Designing a minibinder for the RNase III domain of Ribonuclease 3

A binder for this site had to cover greasy side chains while accommodating the charged groups and exposed backbone around them, since burying a polar group without a partner costs energy. The target was the RNase III domain of Ribonuclease 3 from Syntrophobacter fumaroxidans, and the binder was a three-helix protein of 63 residues. All structures and effects on binding described here were computed, not measured.

Target sequence: LEALQNLLGYRFGDEGLLHRALVHRSYLHENPHLDEKDNETLEFLGDAVLGLAISHFLLEQFPDYNEGELSRLRSAIVNERELTRIAVELNLGEYLLLGKGEEMTGGRRKASLLADSLEALLASIYLDGG

Starting binder: DDDDDDDDDDKKKKFLALLSGEYSDEISEFSRLIVKWVIKGLNSEEPYQELVDYFKSILRRLQ

Here is the predicted structure of the unmutated complex.
């Protein structure tokens, strides 16, 4: 996980948050004895954090645009495709904890899993105190 | 009057150009800079200013 933190340019104070961001639900499904949480609620928070950031930027830079125009720009900048590209650049798929079924179906390269995990990672950074 | 309207029309033209699909590299860089800002912390002004500077540089190139 040192390499991931170096690529991020961020060092976790609570490495438990980093670990949790990498736990896909399929991993816990196949390891029911583990007393851990998957990353789904972190993803939920990460979506909100990204939404806040881009909305703040767009409001300041496009003060005369209406809500529809701002929404279109936001969707063009922050979406599954763009988040997946960033996740690939971070090599994030190699750090995911996946169940064997998910791994055999190529989960480490699935756009949805990569984008969701990046959002979860951003949430864990936010909670760690940035 | 027309001077202020001309500035708004210019921003509208650049808005449409960014959404045209020909500027996907620029859109990806915006996405990277947004993520960098979140990583550094939303209270950090330096990554926000970097994002603003990049955006303004794109507007100048789009004419």
């Amino acid at each position: 996980l040192e390499a991931l933190q170096n690529l991020l340019g961020y060092r976790f104070g609570d490495e438990g948050l980093l670990h949790r961001a990498l736990v896909h639900r399929s991993y816990l499904h196949e390891n029911p004895h583990l007393d851990e949480k998957d990353n789904e609620t972190l993803e939920f928070l990460g979506d909100a954090v990204l939404g806040l950031a881009i909305s703040h930027f767009l409001l300041e830079q496009f003060p005369d645009y209406n809500e529809g125009e701002l929404s279109r720009l936001r969707s063009a900048i922050v979406n599954e495709r763009e988040l997946t590209r960033i996740a690939v650049e971070l090599n994030l798929g190699e750090y995911l904890l996946l169940g064997k079924g998910e791994e055999m179906t190529g989960g480490r390269r699935k756009a949805s899993l990569l984008a969701d995990s990046l959002e979860a990672l951003l949430a864990s950074i936010y909670l760690d105190g940035g | 009057d027309d001077d202020d309207d001309d500035d708004d029309d210019d921003k509208k033209k650049k808005f449409l150009a960014l959404l045209s699909g020909e500027y996907s590299d620029e859109i990806s860089e915006f996405s990277r800079l947004i993520v960098k800002w979140v990583i550094k912390g939303l209270n950090s002004e330096e990554p926000y200013q970097e994002l603003v500077d990049y955006f303004k540089s794109i507007l100048r190139r789009l004419q």

In the starting model, binder helix 1 lay against target Y65, E69, R72 and L73. Helix 2 ran from target I77, E82 and R85 to a hydrophobic patch including V49, I54 and L122, while helix 3 covered target F57. Each mutant was made from and compared with the parent, meaning the best design up to that point.

The first mutant, K11→I, V35→F and F55→L, was predicted to be damaging. Binder F35 kept the valine's contacts with target I86 and L122 and reached L118, but neighbours on helix 2 lost packing, perhaps displaced by the ring. Binder I11 also lost the backbone hydrogen bond to target Y65, whereas L55 kept the phenylalanine's partners.

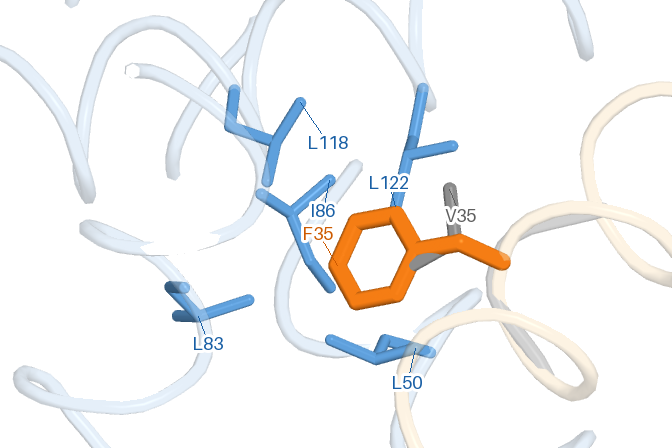
V35→F near target I86, L118 and L122, with the old side chain gray, the new one orange and target residues blue. Only one of the repeated predictions is pictured each time, with dashes for its possible hydrogen bonds; the description keeps to bonds found in a majority of the models.

Combining L19→E with S31→R was predicted to be severely damaging, and the binder could not be placed reliably. Binder L19 had rested on target R72 and L73, and S31 had hydrogen-bonded to the backbone of target I77. Burying a new charge at either site may have been costly.

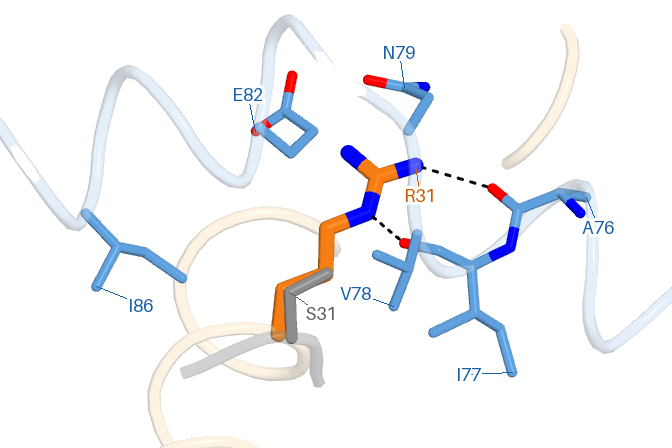
S31→R beside target I77, V78, N79 and E82.

I34→F, Y48→M and L51→W were also predicted to be severely damaging, with no dependable bound structure. In the parent, I34 touched target I54, Y48 and L51 lay on target F57, and Y48 hydrogen-bonded to target E60. Methionine lacked that hydroxyl, and the new rings may have overfilled the space.

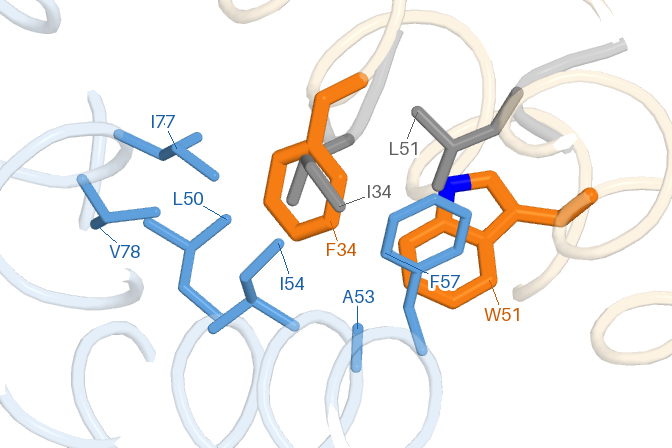
I34→F and L51→W around target A53, I54 and F57.

For I27→F, S31→K and L51→W, the predicted effect was again severely damaging. The original residues had met target I77, E82 and F57, and every replacement was larger. Crowding was plausible, but the model was too uncertain to locate it.

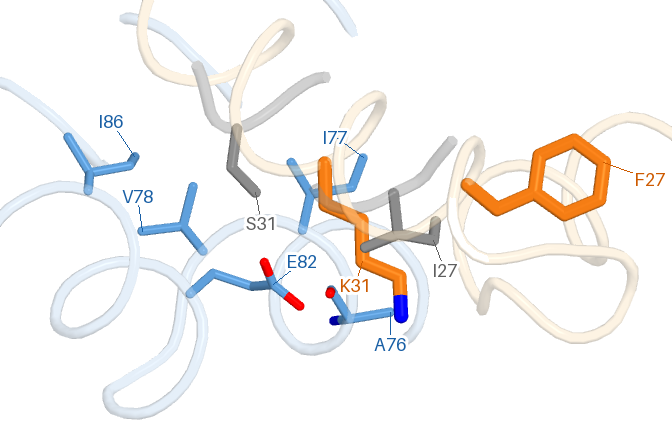
S31→K and I27→F laid onto the parent's pose, near target I77, E82 and I86.

K11→H, R32→L and K56→R were predicted to be tolerated, with no net gain, so the parent stayed. Binder L32 still touched target I86 but gave up the salt bridge to E89, and helix 1 lost its backbone hydrogen bonds to target Y65. A new hydrogen bond from binder R56 to target Q61 may have compensated.

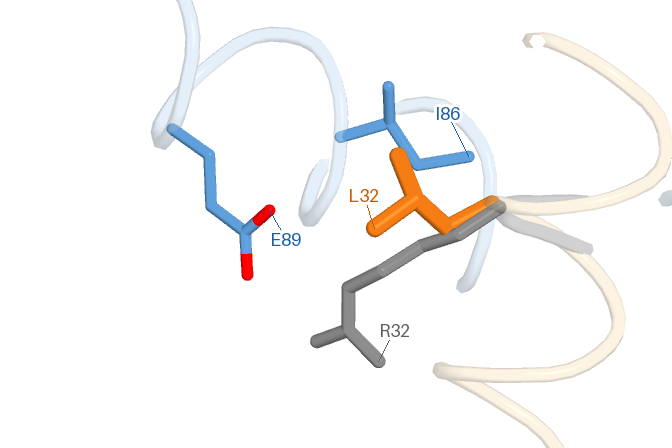
R32→L next to target I86 and E89.

The mutant carrying D4→E, F15→Y and I27→V was predicted to be damaging. Binder F15 had touched target Y65, E69 and L73, of which the tyrosine kept only L73. The shorter V27 held target E82 but lost I77. Since binder position 4 made no lasting contact either way, thinner packing seemed the likelier cause.

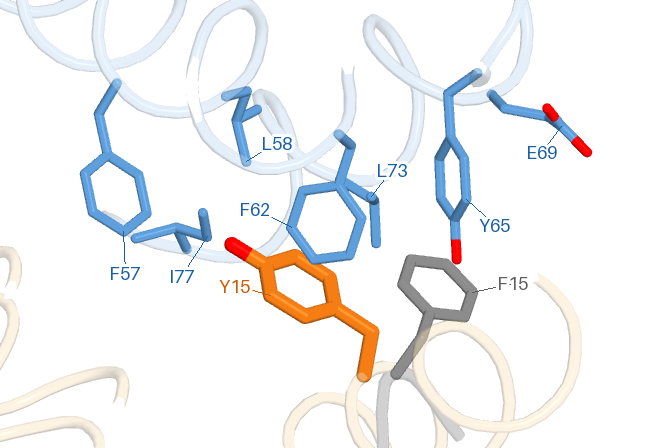
F15→Y among target Y65, E69 and L73.

F15→Q, S24→R and Y48→D together were predicted to be severely damaging, leaving no trustworthy pose. Binder S24 had only grazed target R85, and an arginine there may have been repelled. The other changes removed the rings that had covered target L73 and F57, and could have put a negative charge beside target E60.

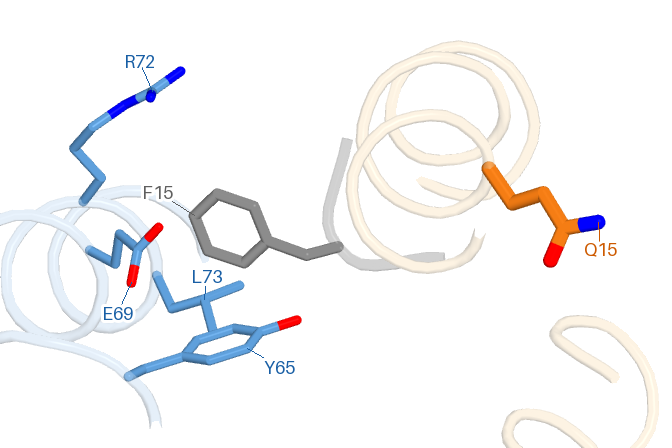
F15→Q overlaid on the parent's pose, with target Y65, E69, R72 and L73.

D5→V with I34→A was predicted to be damaging. Binder position 5 had no stable partner before or after. A34 still reached target I54, while binder V38 shifted from target V49 to L50. Alanine probably buried less surface than isoleucine, so a contact could persist while contributing less.

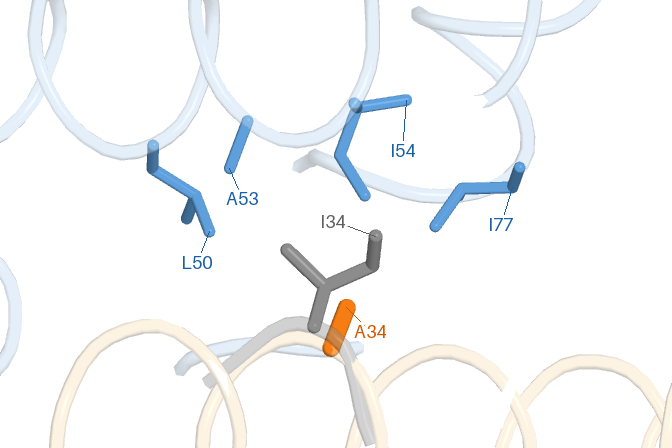
I34→A facing target L50, A53, I54 and I77.

S28→H and S31→A were predicted to be advantageous, and this mutant became the parent. Binder S28 had hydrogen-bonded to target E82 and R85. Histidine bonded to E82 and E89 and laid its ring against R85 and I86, apparently suiting a patch that offered both carboxylates and nonpolar surface. Binder A31 stayed against target E82 but lost the bond to the I77 backbone, and binder R32 lost its salt bridge. Neither change was tested alone, so the credit belonged to the pair.

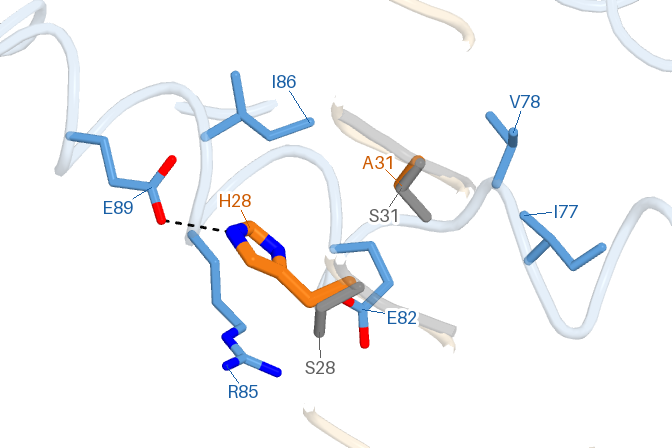
S28→H and S31→A with target I77, E82, R85, I86 and E89.

On this new parent, A31→Y, I39→Y and V52→I were predicted to be damaging. Binder Y31 packed widely and hydrogen-bonded to the backbone of target I77, V78 and N79, and binder I52 added target Q61. However, Y39 kept target I125 while losing L8 and L122, and binder F15, Y48 and F55 each lost packing. Gains at one spot may have unseated the rest of the interface.

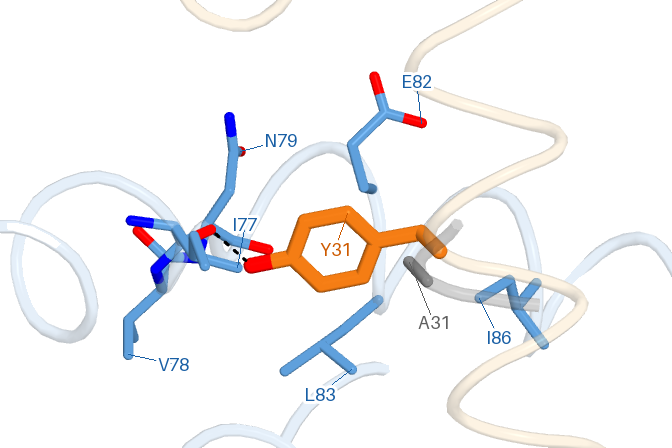
A31→Y amid target I77, V78, N79, E82, L83 and I86.

The prediction for V38→L, Y48→K and L51→F was severely damaging. Binder K48 lost the tyrosine's hold on target F57 and E60, although its charge might have seemed a good match for the glutamate. Binder L38 traded target V49 for L50, nearby W37 and I39 lost packing, and F51 remained on target F57.

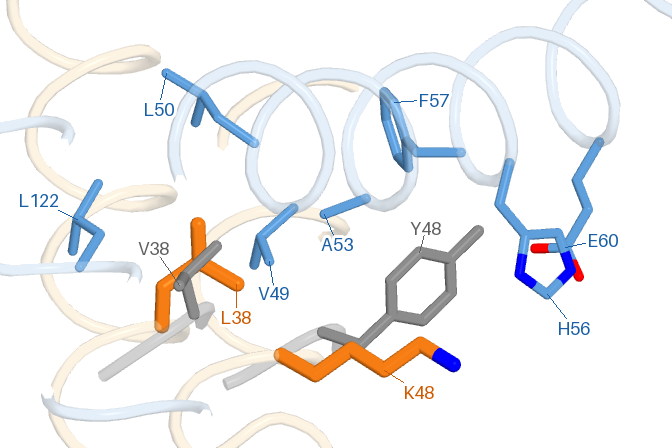
V38→L and Y48→K near target V49, L50, F57, E60 and L122.

L19→G and I27→N were predicted to be tolerated, but offered no advantage and were not kept. Glycine gave up the leucine's packing against target L73 and A76, while binder N27 still met target E82 and binder H28 lost its hydrogen bond there. New contacts from binder K11 and F15 to target Q61, F62 and L58 may have offset the losses.

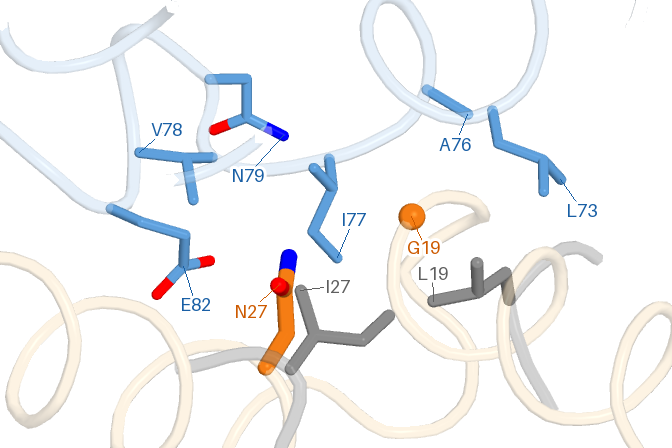
I27→N and L19→G beside target L73, A76, I77 and E82.

K40→T with F55→V was predicted to be neutral, leaving the parent in place. Binder K40 had merely brushed target G9, so threonine had little to lose. V55 kept target F57 and F62 but not Q61. Binder L19, L42 and V52 lost contacts, possibly balanced by gains that included a salt bridge from binder K12 to target D64.

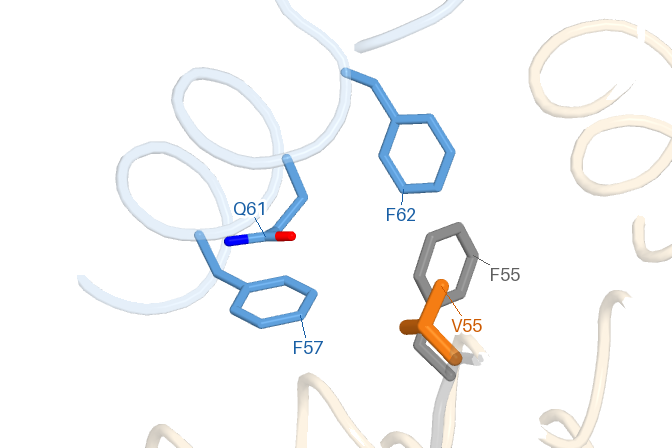
F55→V against target F57, Q61 and F62.

D25→L, H28→S and R32→L were predicted to be damaging. Binder D25 lost its salt bridge to target R85, and serine at 28 returned to hydrogen bonds with target E82 and R85, without the histidine's packing. L32 stayed on target I86 and had been tolerated in an earlier mutant, which pointed toward the other two changes without separating them.

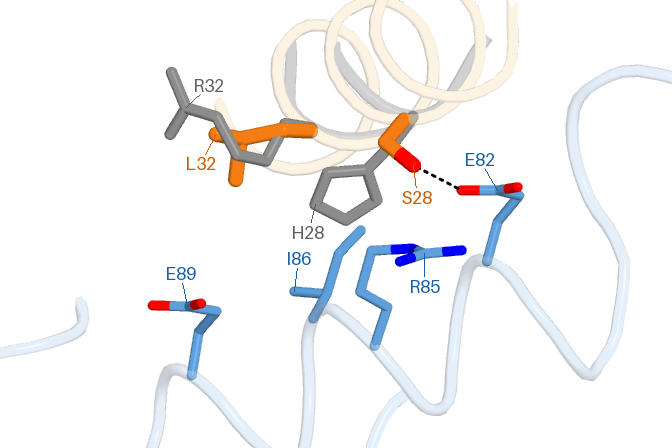
H28→S and R32→L with target E82, R85, I86 and E89.

L19→V, V38→W and L51→I were predicted to be severely damaging. Binder V19 and I51 kept their predecessors' partners. W38 retained target V49 and L122, added Y126 and hydrogen-bonded to the L122 backbone, while binder F15 and F55 lost target F62 and Q61, respectively. The bulky indole may have strained the fit, though the contacts did not explain so large an effect.

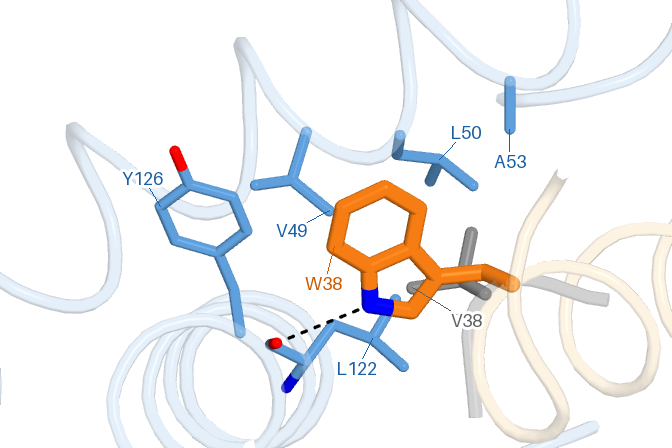
V38→W among target V49, L122 and Y126.

With K13→E, L19→G and S24→T, the predicted effect was damaging. Glycine again lost the packing on target L73 and A76, binder T24 gained a backbone hydrogen bond to target R85, and position 13 had no steady partner. Because L19→G had been tolerated alongside I27→N, its companions probably mattered.

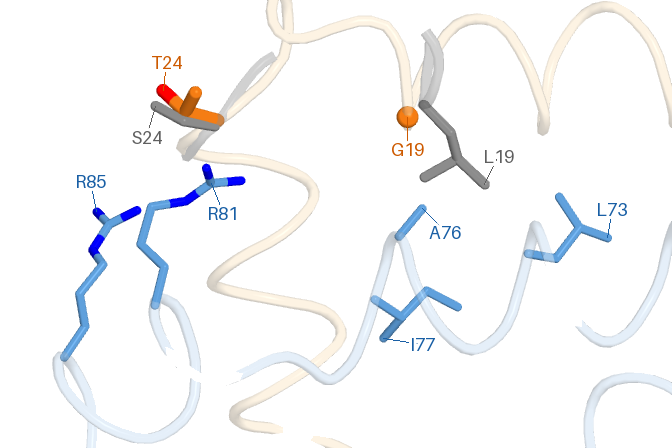
L19→G and S24→T near target L73, A76, R81 and R85.

L51→F and V52→I were predicted to be severely damaging. Both residues still touched target F57, and I52 added target Q61, so the contacts offered no explanation. Every mutant replacing binder L51 had fared very badly, suggesting a need for leucine's shape, although it was never changed alone.

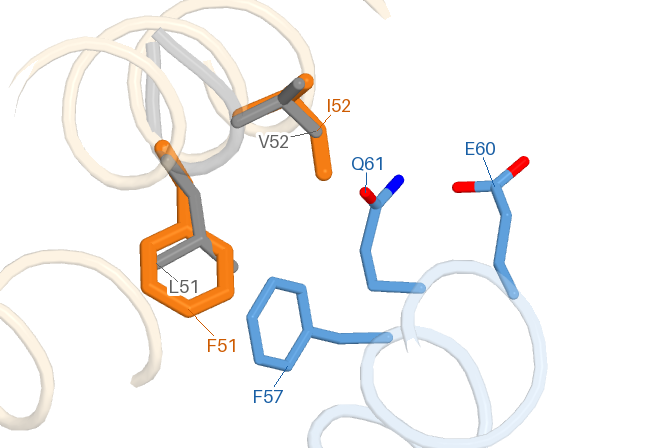
V52→I and L51→F beside target F57, E60 and Q61.

F15→Y, L19→V and A31→I were predicted to be strongly advantageous, and all three were kept. Binder F15 had touched target F62, L73 and I77; tyrosine exchanged I77 for L58 and hydrogen-bonded to the L73 backbone. Binder V19 moved from target L73 and A76 to A76 and I77, and its backbone bonded to that of target V78. Binder I31 added target N79 to the alanine's contact with E82. Together they seemed to fit this stretch more closely and satisfy its exposed backbone. F15→Y and L19→V had each appeared in mutants predicted to be damaging, so no single change could claim the gain.

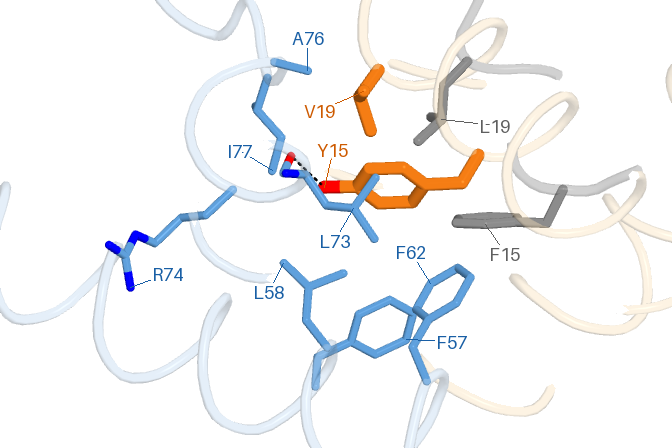
F15→Y and L19→V with target L58, F62, L73, A76 and I77.

This mutant was the best design overall and was predicted to be far better than the start. It carried F15→Y, L19→V, S28→H and S31→I, the last by way of alanine.

Final binder: DDDDDDDDDDKKKKYLALVSGEYSDEIHEFIRLIVKWVIKGLNSEEPYQELVDYFKSILRRLQ

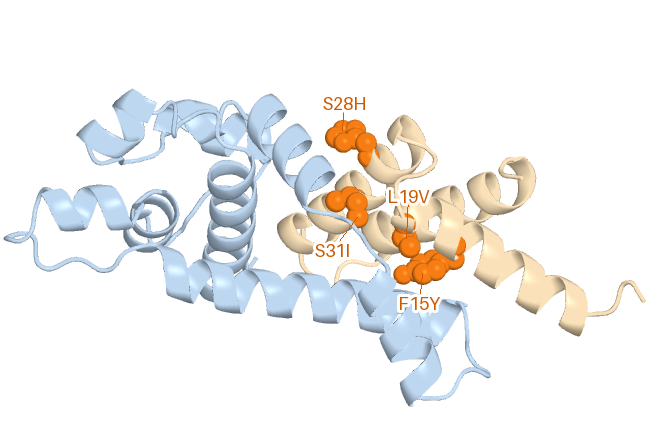
The final complex, with the target pale blue, the binder pale orange and side chains that differ from the start as orange spheres.

The predictions favored a hydrophobic core of closely fitted side chains: binder I34, V35, V38 and I39 against target V49, I54, I86 and L122, and binder Y48, L51 and V52 over target F57, with the tyrosine bonding to E60. Toward the more polar edge, they favored histidine at binder position 28 between target E82 and E89, and the combination of tyrosine at 15, valine at 19 and isoleucine at 31 along target L73 to E82. Binder positions 32, 40 and 56 appeared more forgiving.

The predictions argued against aromatic rings at binder positions 34, 35, 38 and 39, alanine at 34, charges at 19, 31 or 48, and replacing L51, though each warning came from combined changes. Above all, they favored new contacts that left the rest of the hydrophobic core seated.